Nanobody variants against a bacterial NifU N-terminal domain protein

A phenylalanine on a strand of the target formed the centre of this binding site, with nanobody side chains gathered around its ring. The target was the bacterial NIF system FeS cluster assembly NifU N-terminal domain-containing protein, possibly a single domain of it. All structures and binding effects here were predicted by computation, and none was measured.

Target sequence: MKYSPDVIDHVQHPRNVGSLPVDGIDVGTGLVESPEHGVVTRLQIKVDSATGIINEARFKTFGCGFAIASSSIVTEWIKGQTLNKALAIKPADIEKALDLSSSKRHCSVLAEDAVKAAIADYRKKRG

Starting nanobody (VHH): EVQLLESGGGEVQPGGSLRLSCAASGFTIHSAFMSWYRQAPGKQREWVSWIDIAGLTDYAESVKGRFTISRDNAKNTLYLQMSSLRAEDTAVYYCAKQVYSGDFTGSFHWGQGTLVTVKP

Structure prediction before any mutation:
């Protein structure tokens, strides 16, 4: 089977792998799983509270290459964006950018869920 | 080739402790991203904990503070130390290894599981 160059690139050279300090008020952490497929992603954002702009994003994914690629590309997209723009990313956008088949939709959905969870955590911390 | 063999399950009273082991063969556990999962009767499998290649750990909220994942590289073994066990921790526990291969569609390598029963 042939994979798109973008999928191969993001699997072999994932962007933004790592961690941010979980105890920071400016850090939101989302930890989400796809139970049916056993894929787990932790995605973290660091937000400038004055502007609402995401300054940093980091992720870890336990899963297949498509799940890694989905998290990798989404963390690149949300850096420099407002929370509302980050929330506007849809699984279809990820699927198109990575040329993912419909059978891999759980990977793009999980990446979207991770962003939503990280933002929700950030907003909860700020009260 | 890659084999994962869990052990250490059994029956325990609420509040008790157990240590699960996962003996690995066919790869070096130190160089692998490893997880514990569990599956309670009638429920979907759920993630419990992981330890990445750098040794950094994360836990599901339901077990945080009660469970500790670790590895012994000399024995090529992954561990899950469970304490303050509750009835909801009753499940078959599975060790899993992330697949790194040229097949991006690959899933985890799984062990056969070990049953933990927390008596009422």
């Amino acid at each position: 089977m042939k994979y798109s160059p973008d999928v191969i690139d993001h699997v072999q050279h994932p962007r933004n792998v790592g961690s941010l300090p979980v105890d920071g008020i400016d850090v939101g952490t989302g930890l989400v799983e796809s139970p049916e497929h056993g894929v787990v992603t932790r995605l973290q954002i660091k937000v400038d509270s004055a502007t609402g702009i995401i300054n940093e994003a980091r992720f870890k994914t336990f899963g297949c290459g498509f799940a890694i690629a989905s998290s990798s590309i989404v963390t690149e997209w949300i850096k420099g964006q407002t929370l509302n723009k980050a929330l506007a990313i849809k699984p279809a956008d990820i699927e198109k950018a990575l040329d993912l088949s419909s059978s891999k939709r759980h990977c793009s959905v999980l990446a979207e869920d991770a962003v939503k969870a990280a933002i929700a955590d950030y907003r909860k911390k700020r009260g | 080739e890659v084999q994962l063999l869990e052990s250490g399950g059994g029956e325990v009273q609420p509040g008790g402790s157990l240590r699960l082991s996962c003996a690995a063969s066919g790869f070096t556990i130190h160089s692998a991203f490893m997880s514990w999962y569990r599956q309670a009767p009638g429920k979907q499998r759920e993630w419990v904990s992981w330890i990445d290649i750098a040794g950094l750990t994360d836990y599901a909220e339901s077990v945080k503070g009660r469970f500790t994942i670790s590895r012994d590289n000399a024995k090529n073994t992954l561990y899950l130390q469970m304490s303050s066990l509750r009835a909801e921790d009753t499940a078959v526990y599975y060790c899993a290894k992330q697949v790194y291969s040229g097949d991006f569609t690959g899933s985890f390598h799984w062990g056969q599981g070990t049953l933990v029963t927390v008596k009422p």

Residues are numbered sequentially along each chain, not by an antibody scheme. The central phenylalanine, target Phe62, lay against binder Phe33, Ser35, Tyr37, Trp50, Ala96, Gln98 and Phe108. Nearby, the basic strand residues Lys60 and Arg42 of the target formed salt bridges with binder Asp52 and Asp58, respectively. The binder's CDR3 also reached a hydrophobic patch made of target Tyr3, in a loop, and Ile8, Val11 and Phe66, in helices. Each mutant was built on the current lead, initially the starting nanobody, and compared with it.

1. F104P ranked far higher than the start and became the current lead. In CDR3, binder Phe104 had rested against target Tyr3, Ile8, Val11 and Phe66. Proline kept all of these but Ile8 and added a backbone-to-backbone hydrogen bond with target Gly65. Its ring restricts the main chain, so it may have held the loop in a shape suited to that bond while still covering hydrophobic surface.

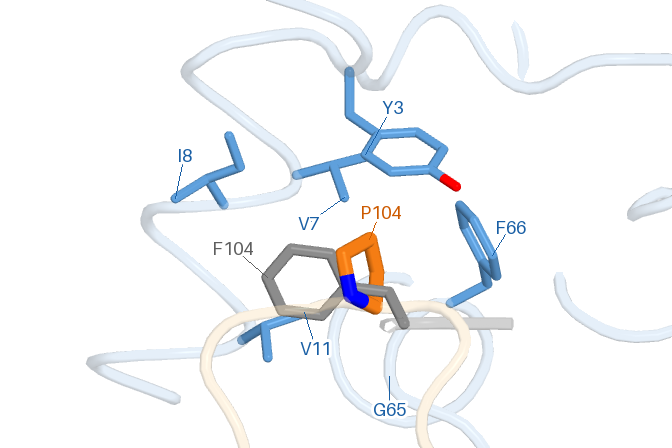
F104P, with the old side chain in gray, the new one in orange, and target Tyr3, Ile8, Val11, Gly65 and Phe66 in blue. Here and below, any dashes link polar atoms that lie close in one sampled model; the discussion ignores those that don't recur across predictions.

2. F33Y/S35Y ranked far lower than the current lead. In CDR1, binder Phe33 had touched target Lys60 and Phe62, and binder Ser35 had also met Phe62. The mutant could not be placed reliably on the target. A tyrosine in place of the small serine may have crowded the central ring, but the effects of the two mutations could not be separated.

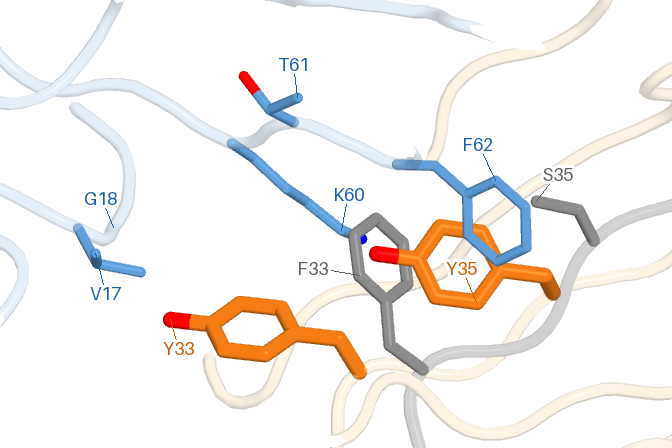
F33Y/S35Y beside target Lys60, Thr61 and Phe62.

3. F33I also fell far below the current lead, and no dependable binding arrangement emerged. Isoleucine is hydrophobic but branches close to the backbone and has no flat face. This suggested that the fit of binder Phe33 against target Lys60 and Phe62 depended on shape as well as hydrophobicity.

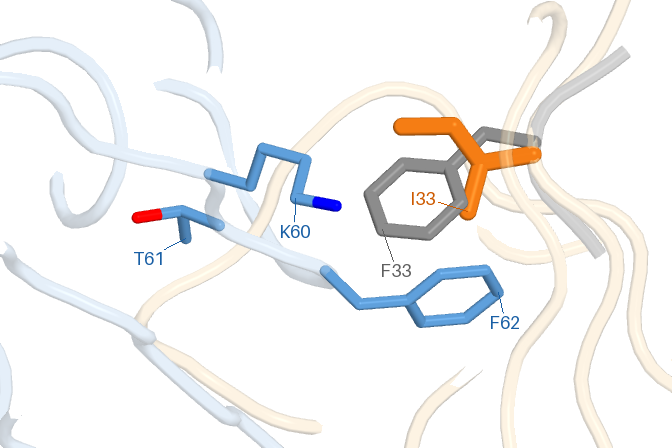
F33I laid onto the earlier design's pose, with target Lys60, Thr61 and Phe62.

4. With S101A, the ranking dropped sharply. Binder Ser101, in CDR3, had only grazed target Val11, yet the mutant's position on the target became uncertain. That slight contact did not explain the result. The serine hydroxyl may have supported the loop's own conformation.

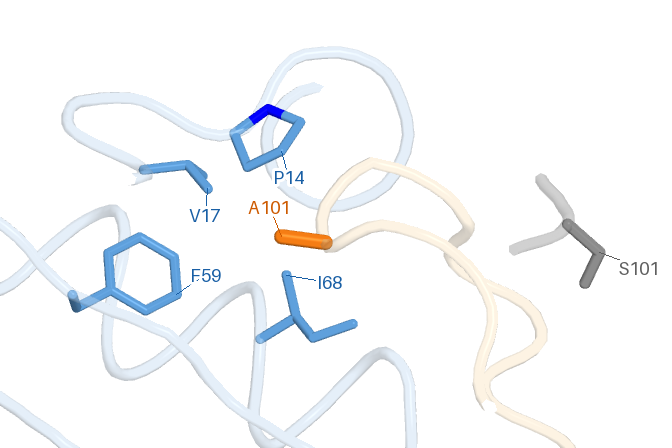
S101A superimposed on the earlier design's pose, near target Pro14, Val17, Phe59 and Ile68.

5. D52W/D58Q ranked much lower. In CDR2, binder Asp52 had paired with target Lys60, and binder Asp58 with target Arg42. Neither neutral replacement can form a salt bridge, and no trustworthy complex was predicted. Lost charge pairing was a plausible cause, although the bulk of tryptophan could also have interfered.

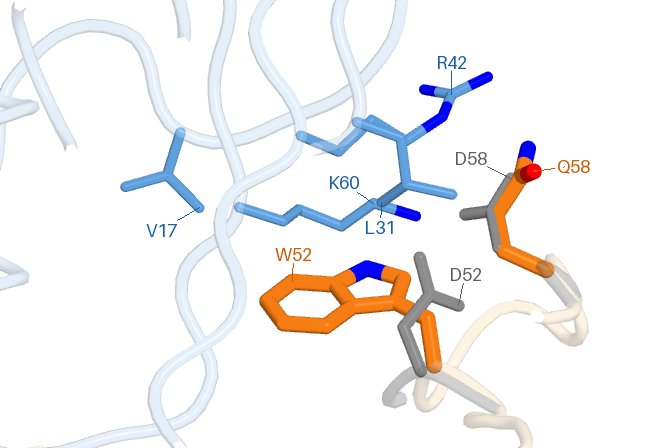
D52W/D58Q laid onto the earlier design's pose, with target Leu31, Arg42 and Lys60.

6. P104A came out far lower than the current lead. Alanine touched target Ile8 and Val11, and both its backbone and that of binder Gly106 hydrogen-bonded to target Tyr3. However, proline's bond to target Gly65 and its contact with target Phe66 were gone. The new hydrogen bonds apparently did not make up for losing that hold on the helix.

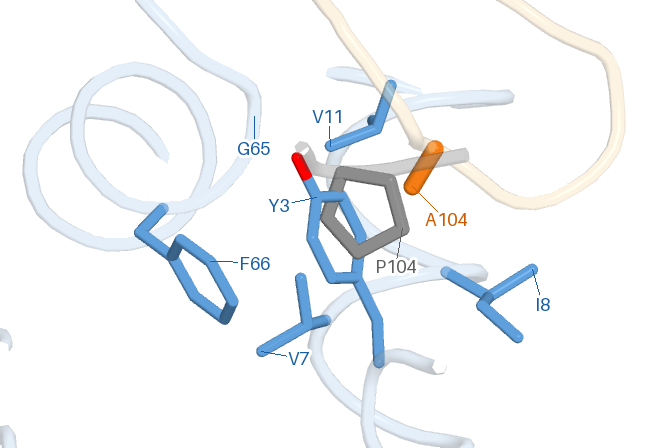
P104A among target Tyr3, Ile8, Val11, Gly65 and Phe66.

7. P104L likewise ranked far lower. Leucine still lay against target Tyr3 and Val11 but lost the Phe66 contact and the Gly65 hydrogen bond. Phenylalanine, alanine and leucine had now all trailed proline, which pointed to backbone geometry, more than side-chain size, as the requirement here.

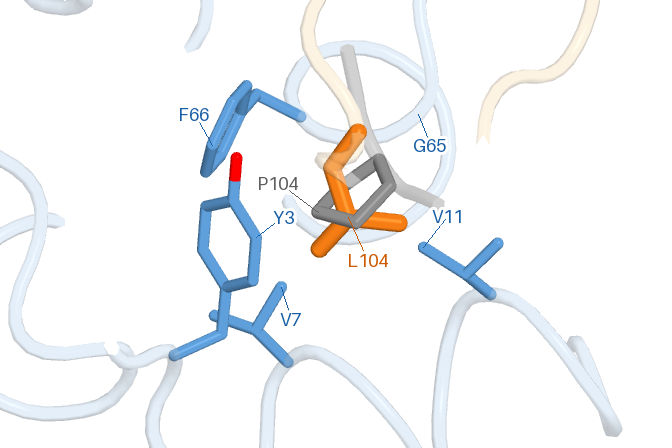
P104L with target Tyr3, Val7, Val11, Gly65 and Phe66.

8. F108Y left the ranking essentially unchanged and was not carried forward. Tyrosine preserved this CDR3 residue's contacts with target Phe62 and Gly63 and added a hydrogen bond to the backbone of target Gly38. A hydroxyl must give up water to bond at an interface, and that cost may have cancelled the gain.

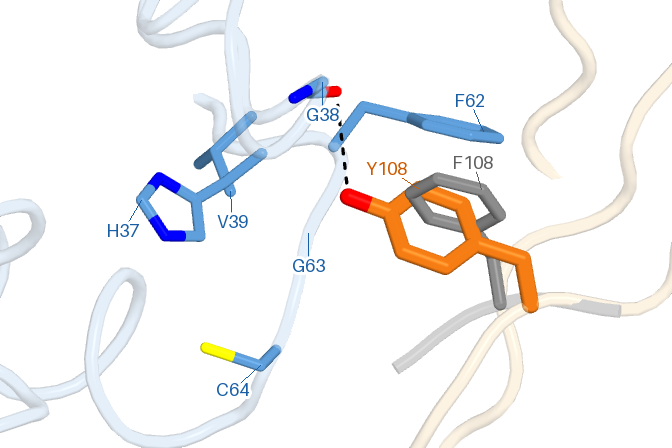
F108Y near target Gly38, Phe62, Gly63 and Cys64.

9. L56S ranked higher and joined F104P in the current lead. Binder Leu56, in CDR2, had only brushed target Ser19 and Lys60, whereas serine formed a hydrogen bond with Lys60. A small polar group probably suited this charged part of the site better than a hydrophobic side chain with little to rest against.

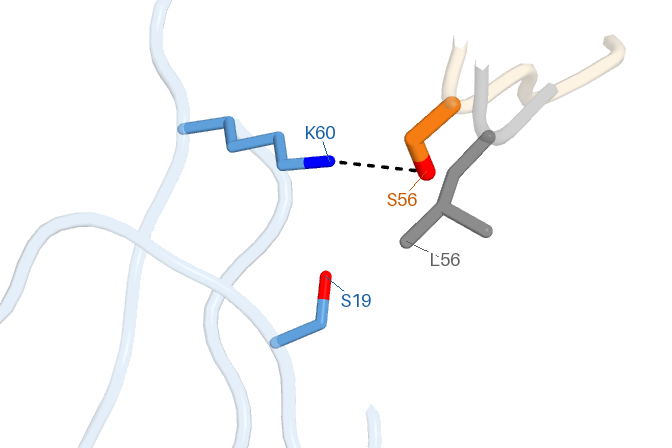
L56S beside target Ser19 and Lys60.

10. Q98L sent the ranking far lower. Binder Gln98, in CDR3, had leaned on target Phe62 while hydrogen-bonding to the backbone of target Gly63. Leucine retained the ring contact, but its side chain cannot form hydrogen bonds. The amide's link to the target main chain therefore seemed to be the valuable feature.

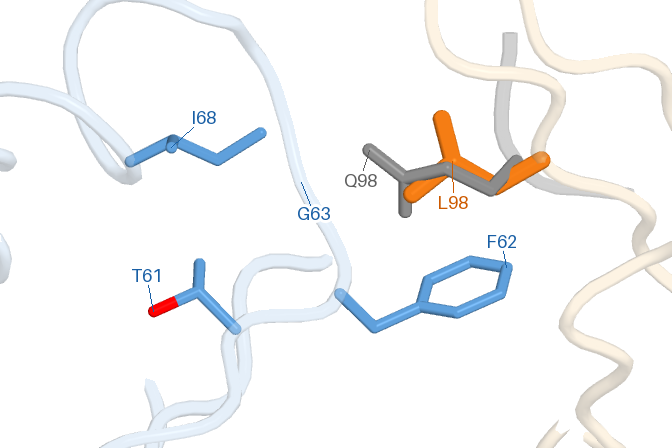
Q98L with target Thr61, Phe62, Gly63 and Ile68.

11. Q98L/P104L ranked far below the current lead. Binder Leu98 touched target Phe62 and Gly63 without glutamine's hydrogen bond. In the current lead's model, binder Pro104 contacted target Tyr3, Val7, Ile8, Gly65 and Phe66, with backbone bonds to Gly65 and Phe66. Its leucine replacement packed only against Tyr3 and Val11, though it kept the Gly65 bond. That bond was evidently not enough to rescue a pair of mutations that had each ranked far lower alone.

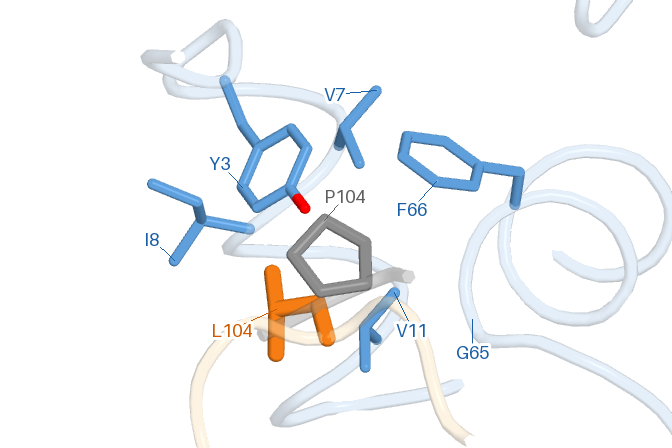
P104L from Q98L/P104L, with target Tyr3, Val7, Ile8, Val11, Gly65 and Phe66.

12. For W50E/Q98L the ranking was far lower, and the model settled on no reliable complex. Binder Trp50, in CDR2, had spanned target Val40, Arg42, Lys60 and Phe62. Glutamate might complement the basic residues, but it lacks a broad ring to cover them. Since Q98L alone had lost the bond to target Gly63 and caused a large drop, the share due to W50E remained unknown.

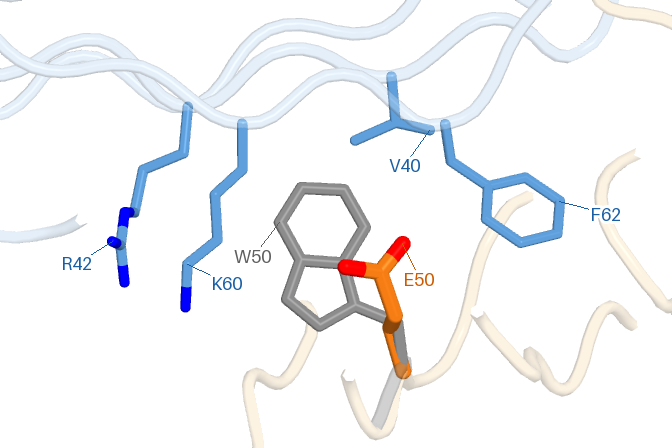
W50E from W50E/Q98L, laid onto the earlier design's pose with target Val40, Arg42, Lys60 and Phe62.

13. F33Y/S35M ranked much lower, with no clear placement on the target. Both original binder residues had contacted target Phe62. Methionine is more flexible than tyrosine but still much larger than serine, so crowding was again plausible. F33Y was present both here and in mutant 2, however, and its hydroxyl could equally have been responsible.

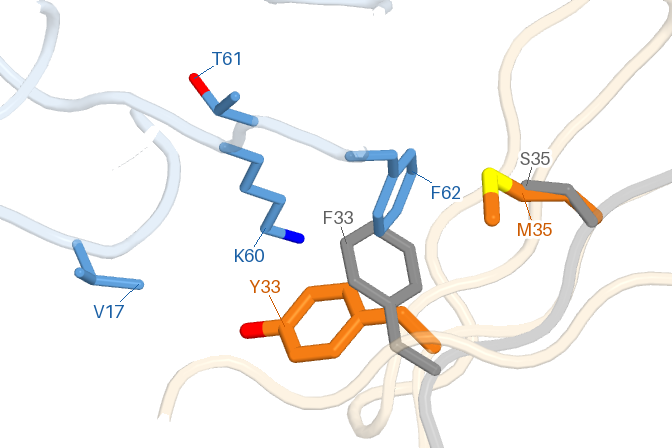
F33Y/S35M near target Val17, Lys60, Thr61 and Phe62.

14. S35K/W50Y finished far lower than the current lead. Binder Ser35 and Trp50 had both adjoined target Phe62, with the tryptophan extending over Val40, Arg42 and Lys60. The mutant's contacts were too uncertain to interpret. A long, positively charged lysine would be expected to fit poorly beside the ring and near basic target residues, though this mutant alone could not distinguish the two mutations.

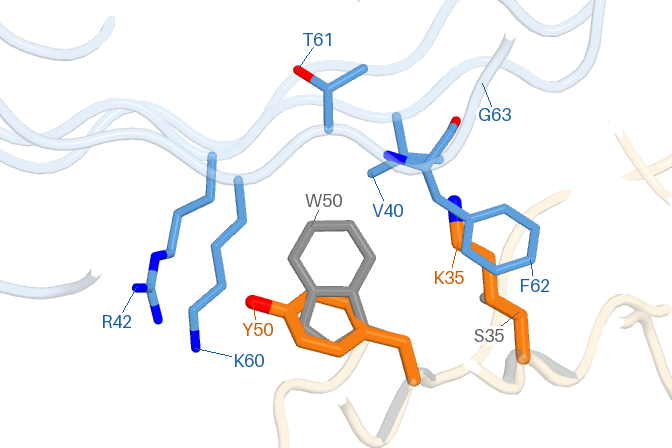
S35K/W50Y superimposed on the earlier design's pose, with target Val40, Arg42, Lys60 and Phe62.

15. Q98L/P104A ranked far lower and yielded no convincing bound structure. It removed both the binder amide that bonded to target Gly63 and the proline whose backbone bonded to target Gly65 and Phe66. The result agreed with the single mutants and suggested that CDR3 had lost much of its anchoring to the target main chain.

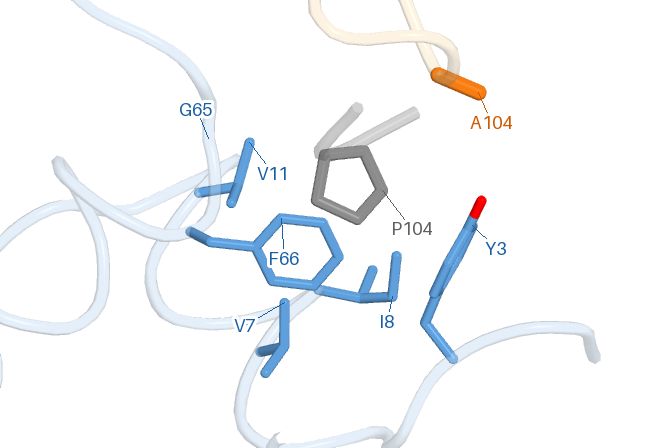
P104A from Q98L/P104A, laid onto the earlier design's pose with target Tyr3, Ile8, Gly65 and Phe66.

16. S35G/W50Y ranked higher and became the current lead. Binder Gly35 scarcely reached target Phe62, while binder Tyr50 kept tryptophan's contacts with target Val40, Lys60 and Phe62 but not Arg42. Elsewhere, binder Phe33, Asp58 and Ser107 gained packing against target Lys60, Leu31 and Cys64, respectively. Binder Gln44, Asp58 and Ala96 lost theirs against target Pro35, Arg42 and Phe62. This mutant differed from mutant 14 only at position 35, so glycine was strongly favored over lysine alongside Tyr50, perhaps because it left room for the surrounding rings. Neither mutation could be credited alone for the gain over the previous lead.

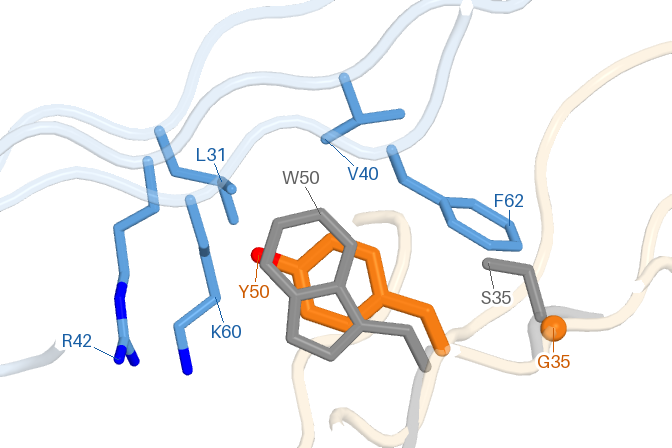
S35G/W50Y with target Leu31, Val40, Arg42, Lys60 and Phe62.

The best design overall carried S35G/W50Y/L56S/F104P. It ranked far higher than the start, and its interface was predicted with confidence.

Final sequence: EVQLLESGGGEVQPGGSLRLSCAASGFTIHSAFMGWYRQAPGKQREWVSYIDIAGSTDYAESVKGRFTISRDNAKNTLYLQMSSLRAEDTAVYYCAKQVYSGDPTGSFHWGQGTLVTVKP

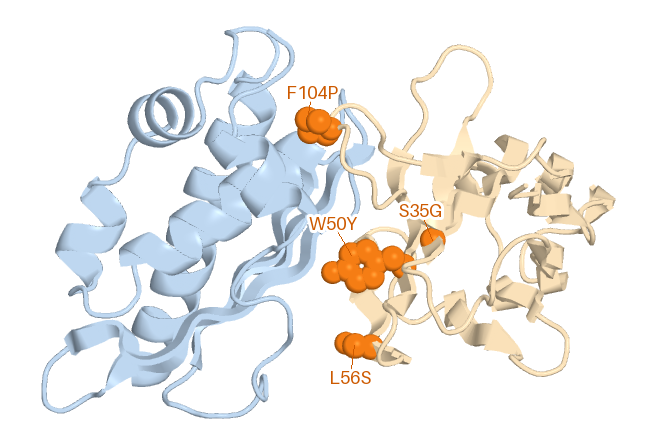
The whole final complex, with the target in pale blue, the binder in pale orange and the side chains that differ from the start as orange spheres.

The predictions favored a binder that surrounded target Phe62 with aromatic rings, supplied by Phe33, Tyr37, Tyr50 and Phe108. Tryptophan also served at binder position 50, and tyrosine made little difference at 108. Position 35 was small, serine or glycine, in every lead. The target's basic residues were best matched by acidic or polar partners: binder Asp52 and Ser56 for Lys60, and binder Asp58 for Arg42.

The predictions also favored hydrogen bonds to the target main chain. In the final model, binder Tyr37 bonded to target Gly38, binder Gln98 to target Thr61 and Gly63, and the backbone of binder Pro104 to target Gly65 and Phe66, with the proline ring lying on the hydrophobic patch.

The binder changes most clearly disfavored were phenylalanine, alanine or leucine at 104, leucine at 98, isoleucine at 33 and alanine at 101. Large side chains at 35 and removal of the CDR2 aspartates also appeared best avoided for predicted binding, although that evidence came from paired mutations.